Fitting a nanobody to a RelE/ParE family toxin

How can a protein cover a surface where greasy side chains lie among charged ones? Burying hydrocarbon is favorable, but polar groups stripped of water need new partners. That is the problem posed by the helices and strands of our target, a type II toxin-antitoxin system RelE/ParE family toxin from Rickettsiales.

The target sequence is: MTLILSKSSQKFIEKLDTKQARQIAIKIKELCELINHPNDSKLLKGLTEQYYRVDVGEFRIIYQKDKIKTYIFLITSILD

Our starting binder is a nanobody of 123 residues: ELQLVESGGGLVQAGGSLTVSCAASGFTVSSQIMGWSRQAPGKERELVAMIFKNGVTIYADTVEGRFTISRDNAKNTLYLQMNSLKPEDTAMYYCVAYGSRGGSPGDISPPYWGQGTQVTVSG

The two are predicted to dock like this:
């Protein structure tokens, strides 16, 4: 599985403390290791392309996944 | 120009150890999320390890406890120390830099890949 991180996702991770960054990193690893979407992911409605979300603690990851690639488009705070 | 050059691959017996290196130029290794991926013959590429800018590391479940990713900022080099090697670890090992351009869902750039270094575990 090839991981692709957007620039905005990388900038978001830079702002996190060590515990938060590890939380996010572990979830990204899990997304890369799964063949299918995790049970806690949800399809985002109203978009032309299929984007999924998964939550980890207070954060949300917006991603796409195919058989060979996992694309991390955006990481944001759920409370924002 | 951004370059990644892997080295240190070779033939090793099962249970042995090997360190592979990735010399970077055109950027500093601490300024990017870096990683190692591998591809065994006839298989898909798989994530092996990542190191984030702040030093957080993650590993694939298949290598956890056996492999260590590290960097030497003075030499601008990324390392993967591989211990307790198994025949299943036989693969081409690639250095990966996760640099990106843009800042929206449509601004995805592929990571930079080295040419790889072959690790072959016999036994």
């Amino acid at each position: 599985m090839t991981l692709i991180l957007s620039k905005s996702s990388q900038k978001f991770i830079e702002k996190l403390d060590t515990k938060q960054a590890r939380q996010i990193a572990i979830k990204i690893k899990e997304l890369c290791e799964l063949i299918n979407h995790p049970n806690d992911s949800k399809l985002l409605k109203g978009l032309t392309e299929q984007y999924y979300r998964v939550d980890v603690g207070e954060f949300r990851i917006i991603y796409q996944k195919d058989k060979i690639k996992t694309y991390i488009f955006l990481i944001t705070s759920i409370l924002d | 120009e951004l370059q990644l050059v892997e080295s240190g691959g070779g033939l090793v017996q099962a249970g042995g150890s090997l360190t592979v290196s990735c010399a970077a130029s055109g950027f500093t290794v601490s300024s990017q999320i870096m990683g190692w991926s591998r591809q065994a013959p006839g298989k898909e590429r798989e994530l092996v390890a990542m190191i984030f800018k702040n030093g957080v590391t993650i590993y694939a479940d298949t290598v956890e406890g056996r492999f260590t990713i590290s960097r030497d900022n003075a030499k601008n080099t990324l390392y993967l120390q591989m211990n307790s090697l198994k025949p299943e670890d036989t693969a081409m090992y690639y250095c990966v830099a996760y640099g990106s351009r843009g800042g929206s869902p449509g601004d995805i750039s592929p990571p930079y890949w080295g040419q790889g270094t072959q690790v072959t575990v016999s036994g």

All structures and outcomes here are predicted rather than measured, and real binding may differ. Residues are numbered sequentially along each chain, not by an antibody scheme. Every mutation is in the binder, and each mutant is built from and compared with the parent, the best design so far.

Problem. If we make p.Ile33Leu and p.Ile108Leu, do we lose affinity?

Solution. Yes, predicted affinity falls, so we keep the parent. There, Ile33 in the binder's CDR1 loop rests against target Leu5 and Gln10, and Ile108 in CDR3 covers target Ile4, Ser6 and Phe73. The mutant cannot be placed reliably. Leucine is as greasy as isoleucine but branches farther out, so shape may matter, though this pair cannot tell us where.

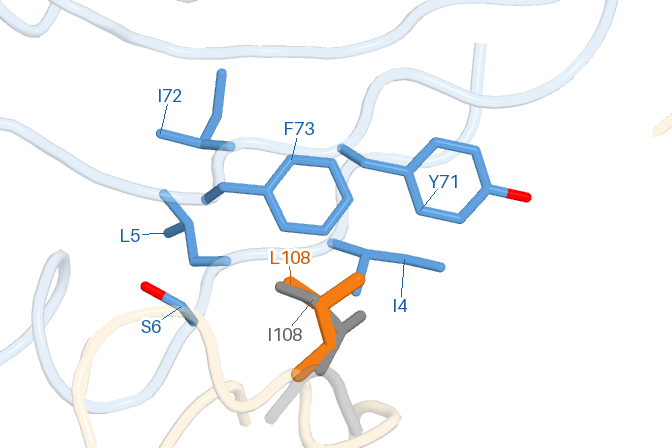
The p.Ile108Leu site, with the old side chain gray, the new one orange, and target residues including Ile4, Ser6 and Phe73 blue. Throughout, dashed lines are the polar contacts of just the one model drawn; the discussion ignores those that don't recur across predictions.

Problem. With p.Asn54Ser, does the binder become less sticky toward the target?

Solution. No, it is predicted to be stickier, and it becomes the parent. Asn54 in CDR2 only grazes target Leu16, Asp17, Thr18 and Ala21, and serine just brushes Ala21. No new bond explains the gain; perhaps a smaller polar group fits this rim more easily.

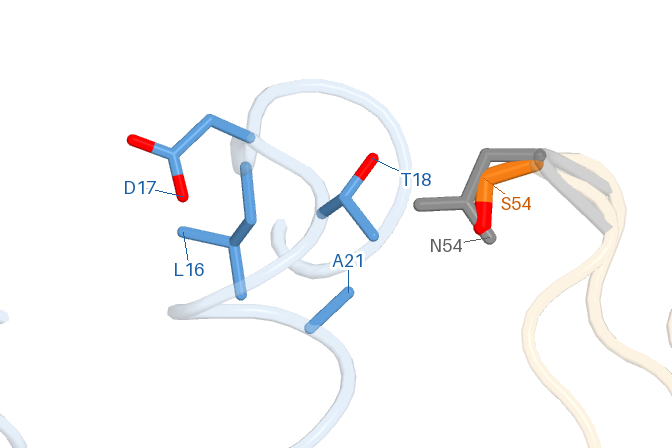
The p.Asn54Ser site beside target Leu16, Asp17, Thr18 and Ala21.

Problem. If p.Ile33Leu were made alone, would you call the result a stronger or weaker binder?

Solution. Neither; predicted binding is comparable, and the parent stays. The binder's isoleucine leans on target Gln10, whereas leucine skims target Leu5 and Ile13. Binder Ser100 gains a backbone hydrogen bond to target Gln10, which may compensate. This tolerance casts suspicion on p.Ile108Leu for the earlier loss, although the parent has since changed.

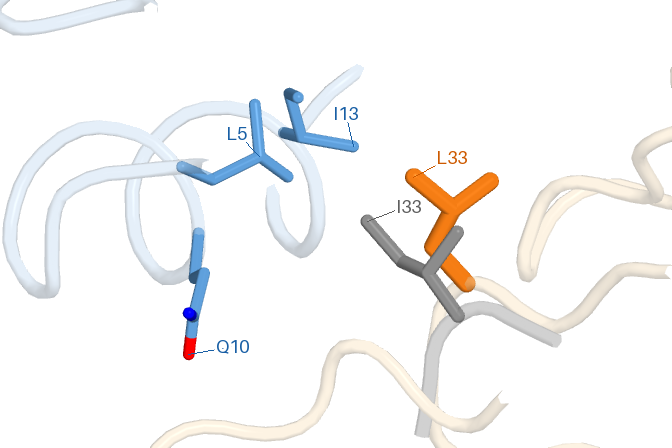
The p.Ile33Leu site with target Leu5, Gln10 and Ile13.

Problem. Is the p.Ser100Pro mutant a stronger binder than the parent?

Solution. Yes, it is modelled as stronger, and we carry it forward. Ser100 in CDR3 lies against target Lys7, while proline has no persistent contact in this mutant, so contacts do not explain the gain. Proline's ring restricts the backbone and may hold the loop in a useful shape.

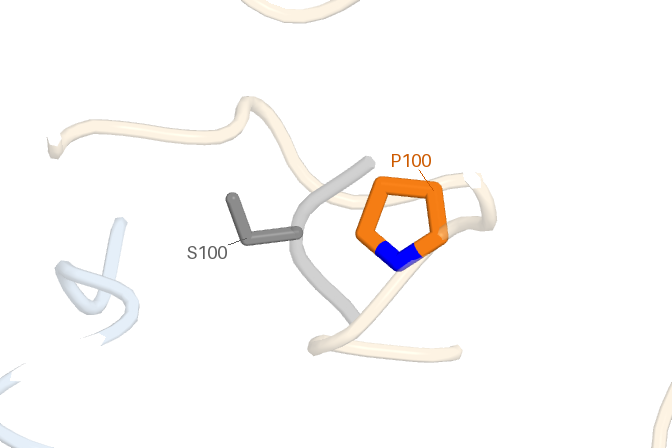
The p.Ser100Pro site, with the old binder laid onto the new pose.

Problem. Do p.Val56Tyr and p.Pro110Phe make this a weaker binder?

Solution. Yes, far weaker in the prediction, and we discard both. Val56 in CDR2 nestles against target Thr18 and Arg22, while Pro110 in CDR3 has no regular partner. With both aromatic rings added, no dependable complex emerges. Crowding at the target helix or a reshaped CDR3 could be responsible.

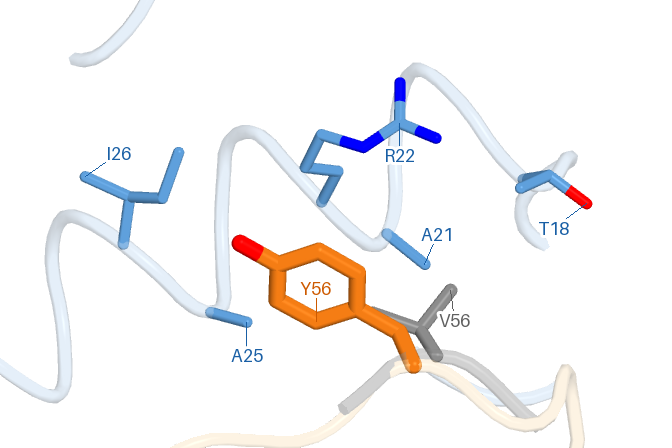
The p.Val56Tyr site facing target Thr18, Ala21, Arg22, Ala25 and Ile26.

Problem. If we make p.Val56Leu, do we lose affinity?

Solution. Yes, computed affinity falls sharply, so valine stays. Its fit against target Thr18 and Arg22 gives way to an uncertain placement of the whole binder. Leucine adds just one carbon and moves the branch, which suggests that this spot demands a particular shape as well as greasiness.

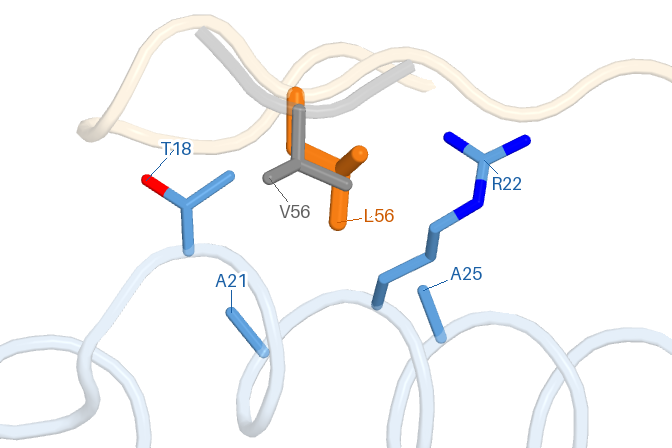
The p.Val56Leu site with target Thr18, Ala21, Arg22 and Ala25.

Problem. Can you tell me whether p.Ile33Tyr leaves the binder less sticky?

Solution. It does: we expect it to be much less sticky, and we keep isoleucine. The parent's Ile33 contacts target Gln10, but the mutant gives no trustworthy arrangement to inspect. Since leucine is tolerated here, tyrosine's long, rigid side chain may exceed the available room.

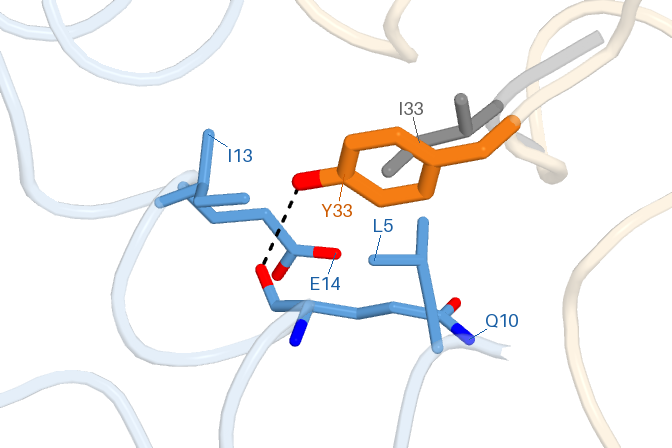
The p.Ile33Tyr site near target Leu5, Gln10, Ile13 and Glu14.

Problem. If p.Gly99Ile were made, would you call the result stronger or weaker?

Solution. Stronger, by prediction, and this is our new parent. Gly99 in CDR3 hardly reaches target Gln10, whereas Ile99 makes a backbone hydrogen bond to it. Binder Tyr98 gives up its own bond to that glutamine and gains one to the backbone of target Leu3. Binder Ile33 shifts from target Gln10 to Ile13, and binder Glu64 gains a salt bridge with target Lys29. Replacing flexible glycine may settle the loop and, through it, the wider interface.

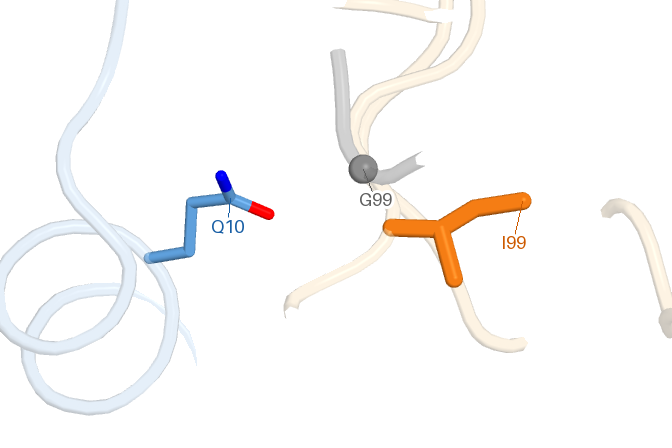
The p.Gly99Ile site beside target Gln10.

Problem. Is a mutant with p.Ile58Pro and p.Tyr98Leu a stronger binder than the parent?

Solution. No, it is predicted to be far weaker, and we drop it. Ile58 in CDR2 sits against target Ala25 and Lys29, while Tyr98 in CDR3 covers target Leu3 and Leu5 and bonds to the Leu3 backbone. The mutant's position is unresolved. Proline may distort the backbone, and leucine lacks tyrosine's ring and hydroxyl; either could hurt.

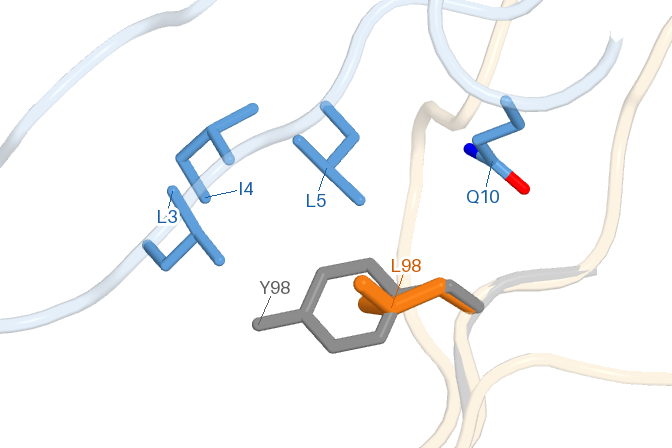
The p.Tyr98Leu site, with the mutant laid onto the parent's pose, beside target Leu3, Ile4, Leu5 and Gln10.

Problem. Does p.Val56Trp weaken the binder?

Solution. Yes, modelled binding is much weaker, and the parent stands. Binder Val56 now lies against target Ala21 and Arg22; with tryptophan, no convincing complex forms. Together with the leucine result, this suggests too little space against the helix for anything larger than valine.

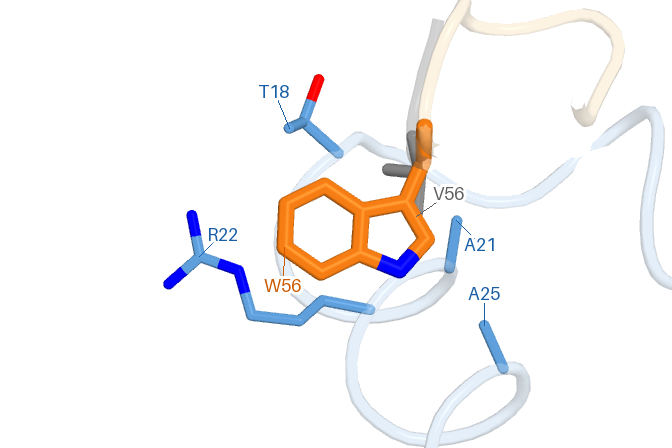
The p.Val56Trp site facing target Thr18, Ala21, Arg22 and Ala25.

Problem. If we make p.Ile58Arg, do we lose affinity?

Solution. Yes, predicted affinity drops steeply, so we retain isoleucine. Arginine keeps the contact with target Ala25 but loses that with Lys29. In the binder's framework, Leu47 gains contact with target Leu3, and Trp113 leaves target Thr2. A positive charge beside a lysine is plausibly a poor substitute for hydrocarbon packing.

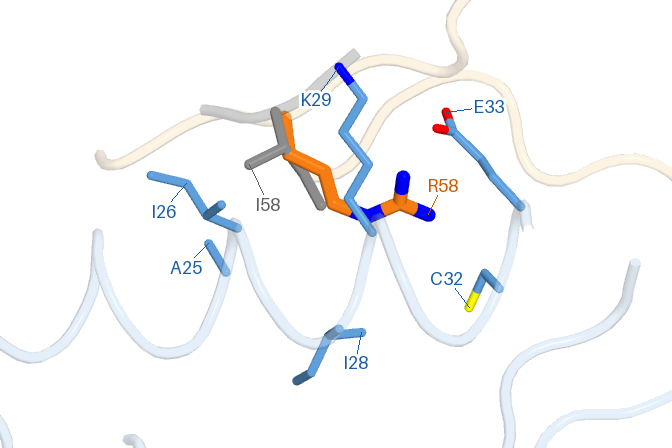
The p.Ile58Arg site with target residues including Ala25, Lys29 and Glu33.

Problem. With p.Ile33His and p.Ser109Glu, does the binder become less sticky?

Solution. No, it is predicted to be about equally sticky, and neither mutation is adopted. Binder His33 preserves the contact with target Ile13, adds one with target Gln10 and hydrogen bonds to that residue's backbone. In CDR3, Ser109 skims target Ile4 and Leu5, and glutamate skims only Ile4. The new bond may merely repay the cost of taking histidine out of water.

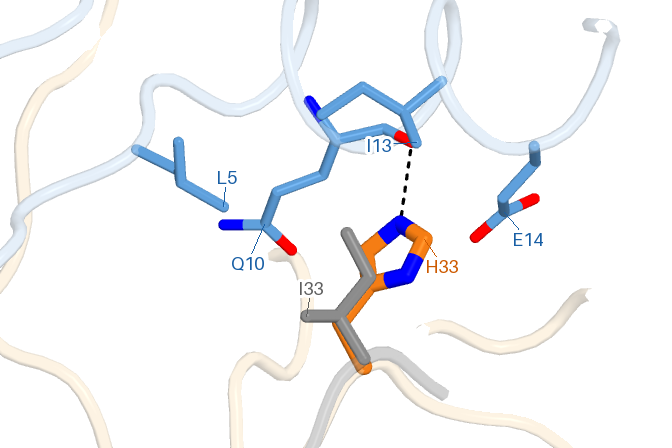
The p.Ile33His site near target Leu5, Gln10, Ile13 and Glu14.

Problem. If p.Gln32Asn and p.Pro110Asp were made, would you expect a stronger or weaker binder?

Solution. Stronger in the prediction, and both pass into the parent. Position 32 in CDR1 has no lasting target contact before or after. Binder Asp110, unlike proline, forms a salt bridge with target Lys69. Binder Phe52 also gains contact with target Ala21, and binder Val56 with target Thr18. The charge pair is an attractive explanation, but the two mutations are not separated here.

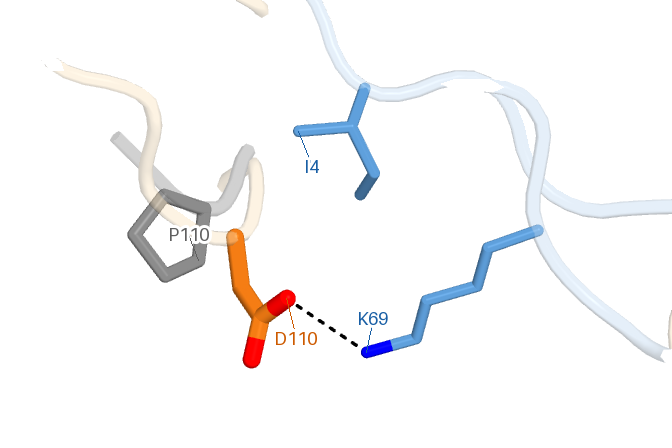
The p.Pro110Asp site with target Ile4 and Lys69.

Problem. Is a mutant with p.Ile58Val and p.Ser109Leu stronger than the parent?

Solution. No, its computed binding is far weaker, and we set it aside. Binder position 58 keeps target Ala25 but trades Lys29 for Ile26. Binder position 109 goes from grazing target Ile4 to resting on Lys7. Target Lys29 also loses its backbone hydrogen bond with binder Tyr59 and its salt bridge with binder Glu64, and binder Phe52 leaves target Ala21. Disruption around Lys29 may be the cost, though either mutation could contribute.

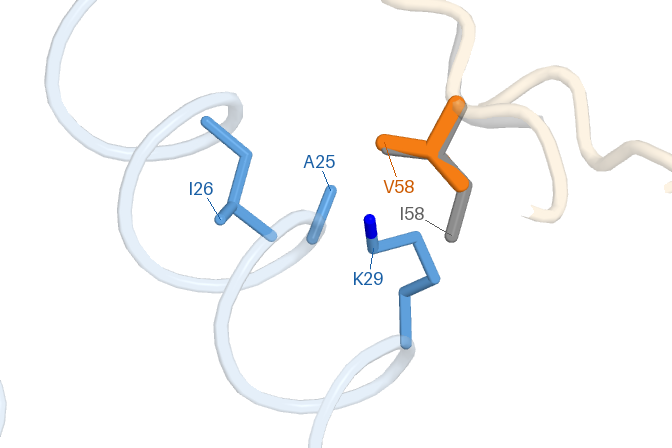
The p.Ile58Val site beside target Ala25, Ile26 and Lys29.

Problem. Does p.Pro105Thr make this a weaker binder?

Solution. No, predicted binding is essentially unchanged, and we stay with proline. Pro105 in CDR3 makes backbone hydrogen bonds with target Lys7 and Ser8, while threonine holds no stable contact. The contacts do not explain why that loss costs so little.

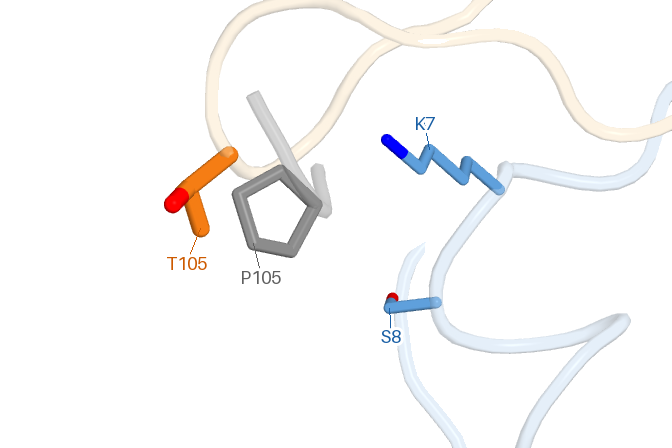
The p.Pro105Thr site with target Lys7 and Ser8.

Problem. If we make p.Ile58His and p.Ile99Gln, do we lose affinity?

Solution. Yes, expected affinity falls greatly, and neither is kept. In the parent, Ile58 meets target Ala25 and Lys29, and Ile99 has its backbone bond to target Gln10. The mutant has no reliable placement. Glutamine could in principle keep a backbone bond, so suspicion leans toward the polar ring at position 58, without proof.

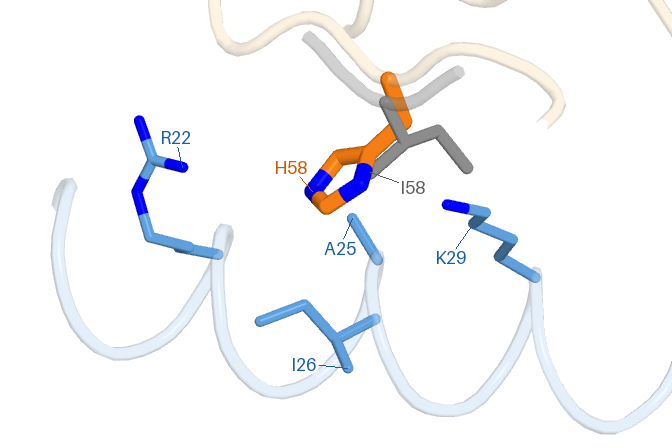
The p.Ile58His site facing target Arg22, Ala25, Ile26 and Lys29.

Problem. Tell me, if you can: does p.Tyr98Val make the binder less sticky?

Solution. Yes, far less sticky by prediction, so tyrosine remains. Binder Tyr98 spans target Leu3 and Leu5 and hydrogen bonds to the Leu3 backbone; the mutant cannot be positioned with confidence. Valine has no hydroxyl and is probably too short to cover those leucines.

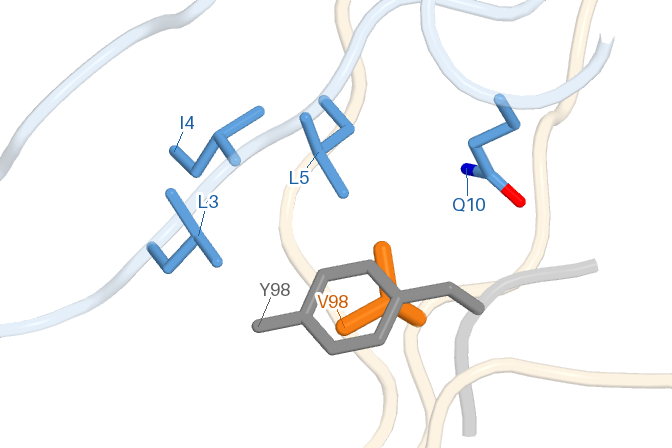
The p.Tyr98Val site near target Leu3, Ile4, Leu5 and Gln10.

Problem. If p.Asp110Ile were made, would you call the result stronger or weaker?

Solution. Much weaker, as modelled, and we keep aspartate. Isoleucine loses the salt bridge with target Lys69 and finds no steady replacement. Binder Ser109 gains a hydrogen bond to target Gln10, but binder Pro105 loses one to target Ser8, and binder Ile108 leaves target Ser6 and Phe73. This supports a role for the charge, and suggests that a greasy residue here also unsettles the loop.

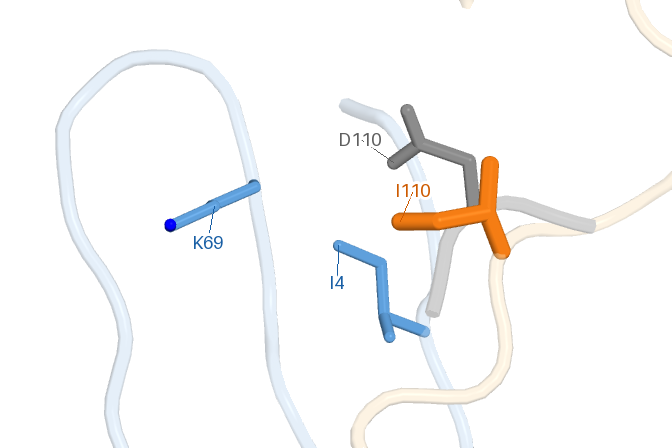
The p.Asp110Ile site with target Ile4 and Lys69.

The best design overall carries p.Gln32Asn, p.Asn54Ser, p.Gly99Ile, p.Ser100Pro and p.Pro110Asp. It is predicted to bind far better than the start, with a confidently modelled interface.

Its sequence is: ELQLVESGGGLVQAGGSLTVSCAASGFTVSSNIMGWSRQAPGKERELVAMIFKSGVTIYADTVEGRFTISRDNAKNTLYLQMNSLKPEDTAMYYCVAYIPRGGSPGDISDPYWGQGTQVTVSG

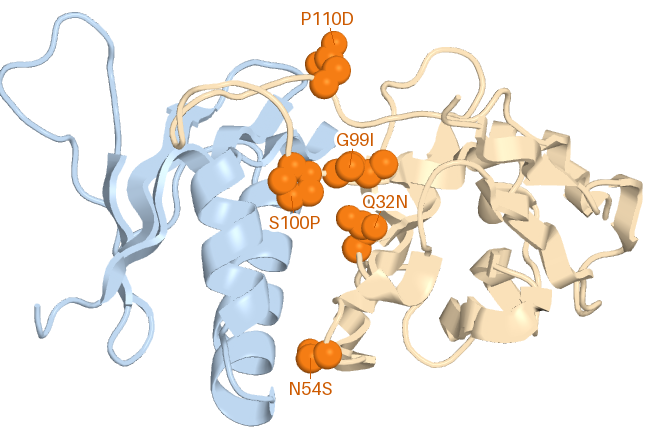
The whole final complex, with the target pale blue, the binder pale orange, and side chains that differ from the start as orange spheres.

So what does this target want? Against its helices, the predictions favor closely fitted hydrophobic residues in CDR2. Binder Phe52 covers target Ile13, Ala21 and Ala25; a small valine at binder position 56 meets target Thr18, Ala21 and Arg22; and isoleucine at 58 meets target Ala25 and Lys29. Binder Asp61 and Glu64 balance that lysine's charge.

Along the strands, the predictions favor tyrosine at binder position 98 for target Leu3 and Leu5, probably isoleucine at 108 for target Ile4 and Phe73, and aspartate at 110 for target Lys69. They also favor a small serine at binder position 54, and Ile99 and Pro100, which may stiffen CDR3; in the final complex that proline rests against target Gln10 and Lys11.

Binder position 105 tolerates threonine, and position 33 accepts leucine or, in a double mutant, histidine, but not tyrosine. Beyond that, the predictions advise against enlarging the binder's Val56, replacing Ile58 (most clearly with a positive charge), shrinking Tyr98, or putting a bulky, greasy side chain at position 110.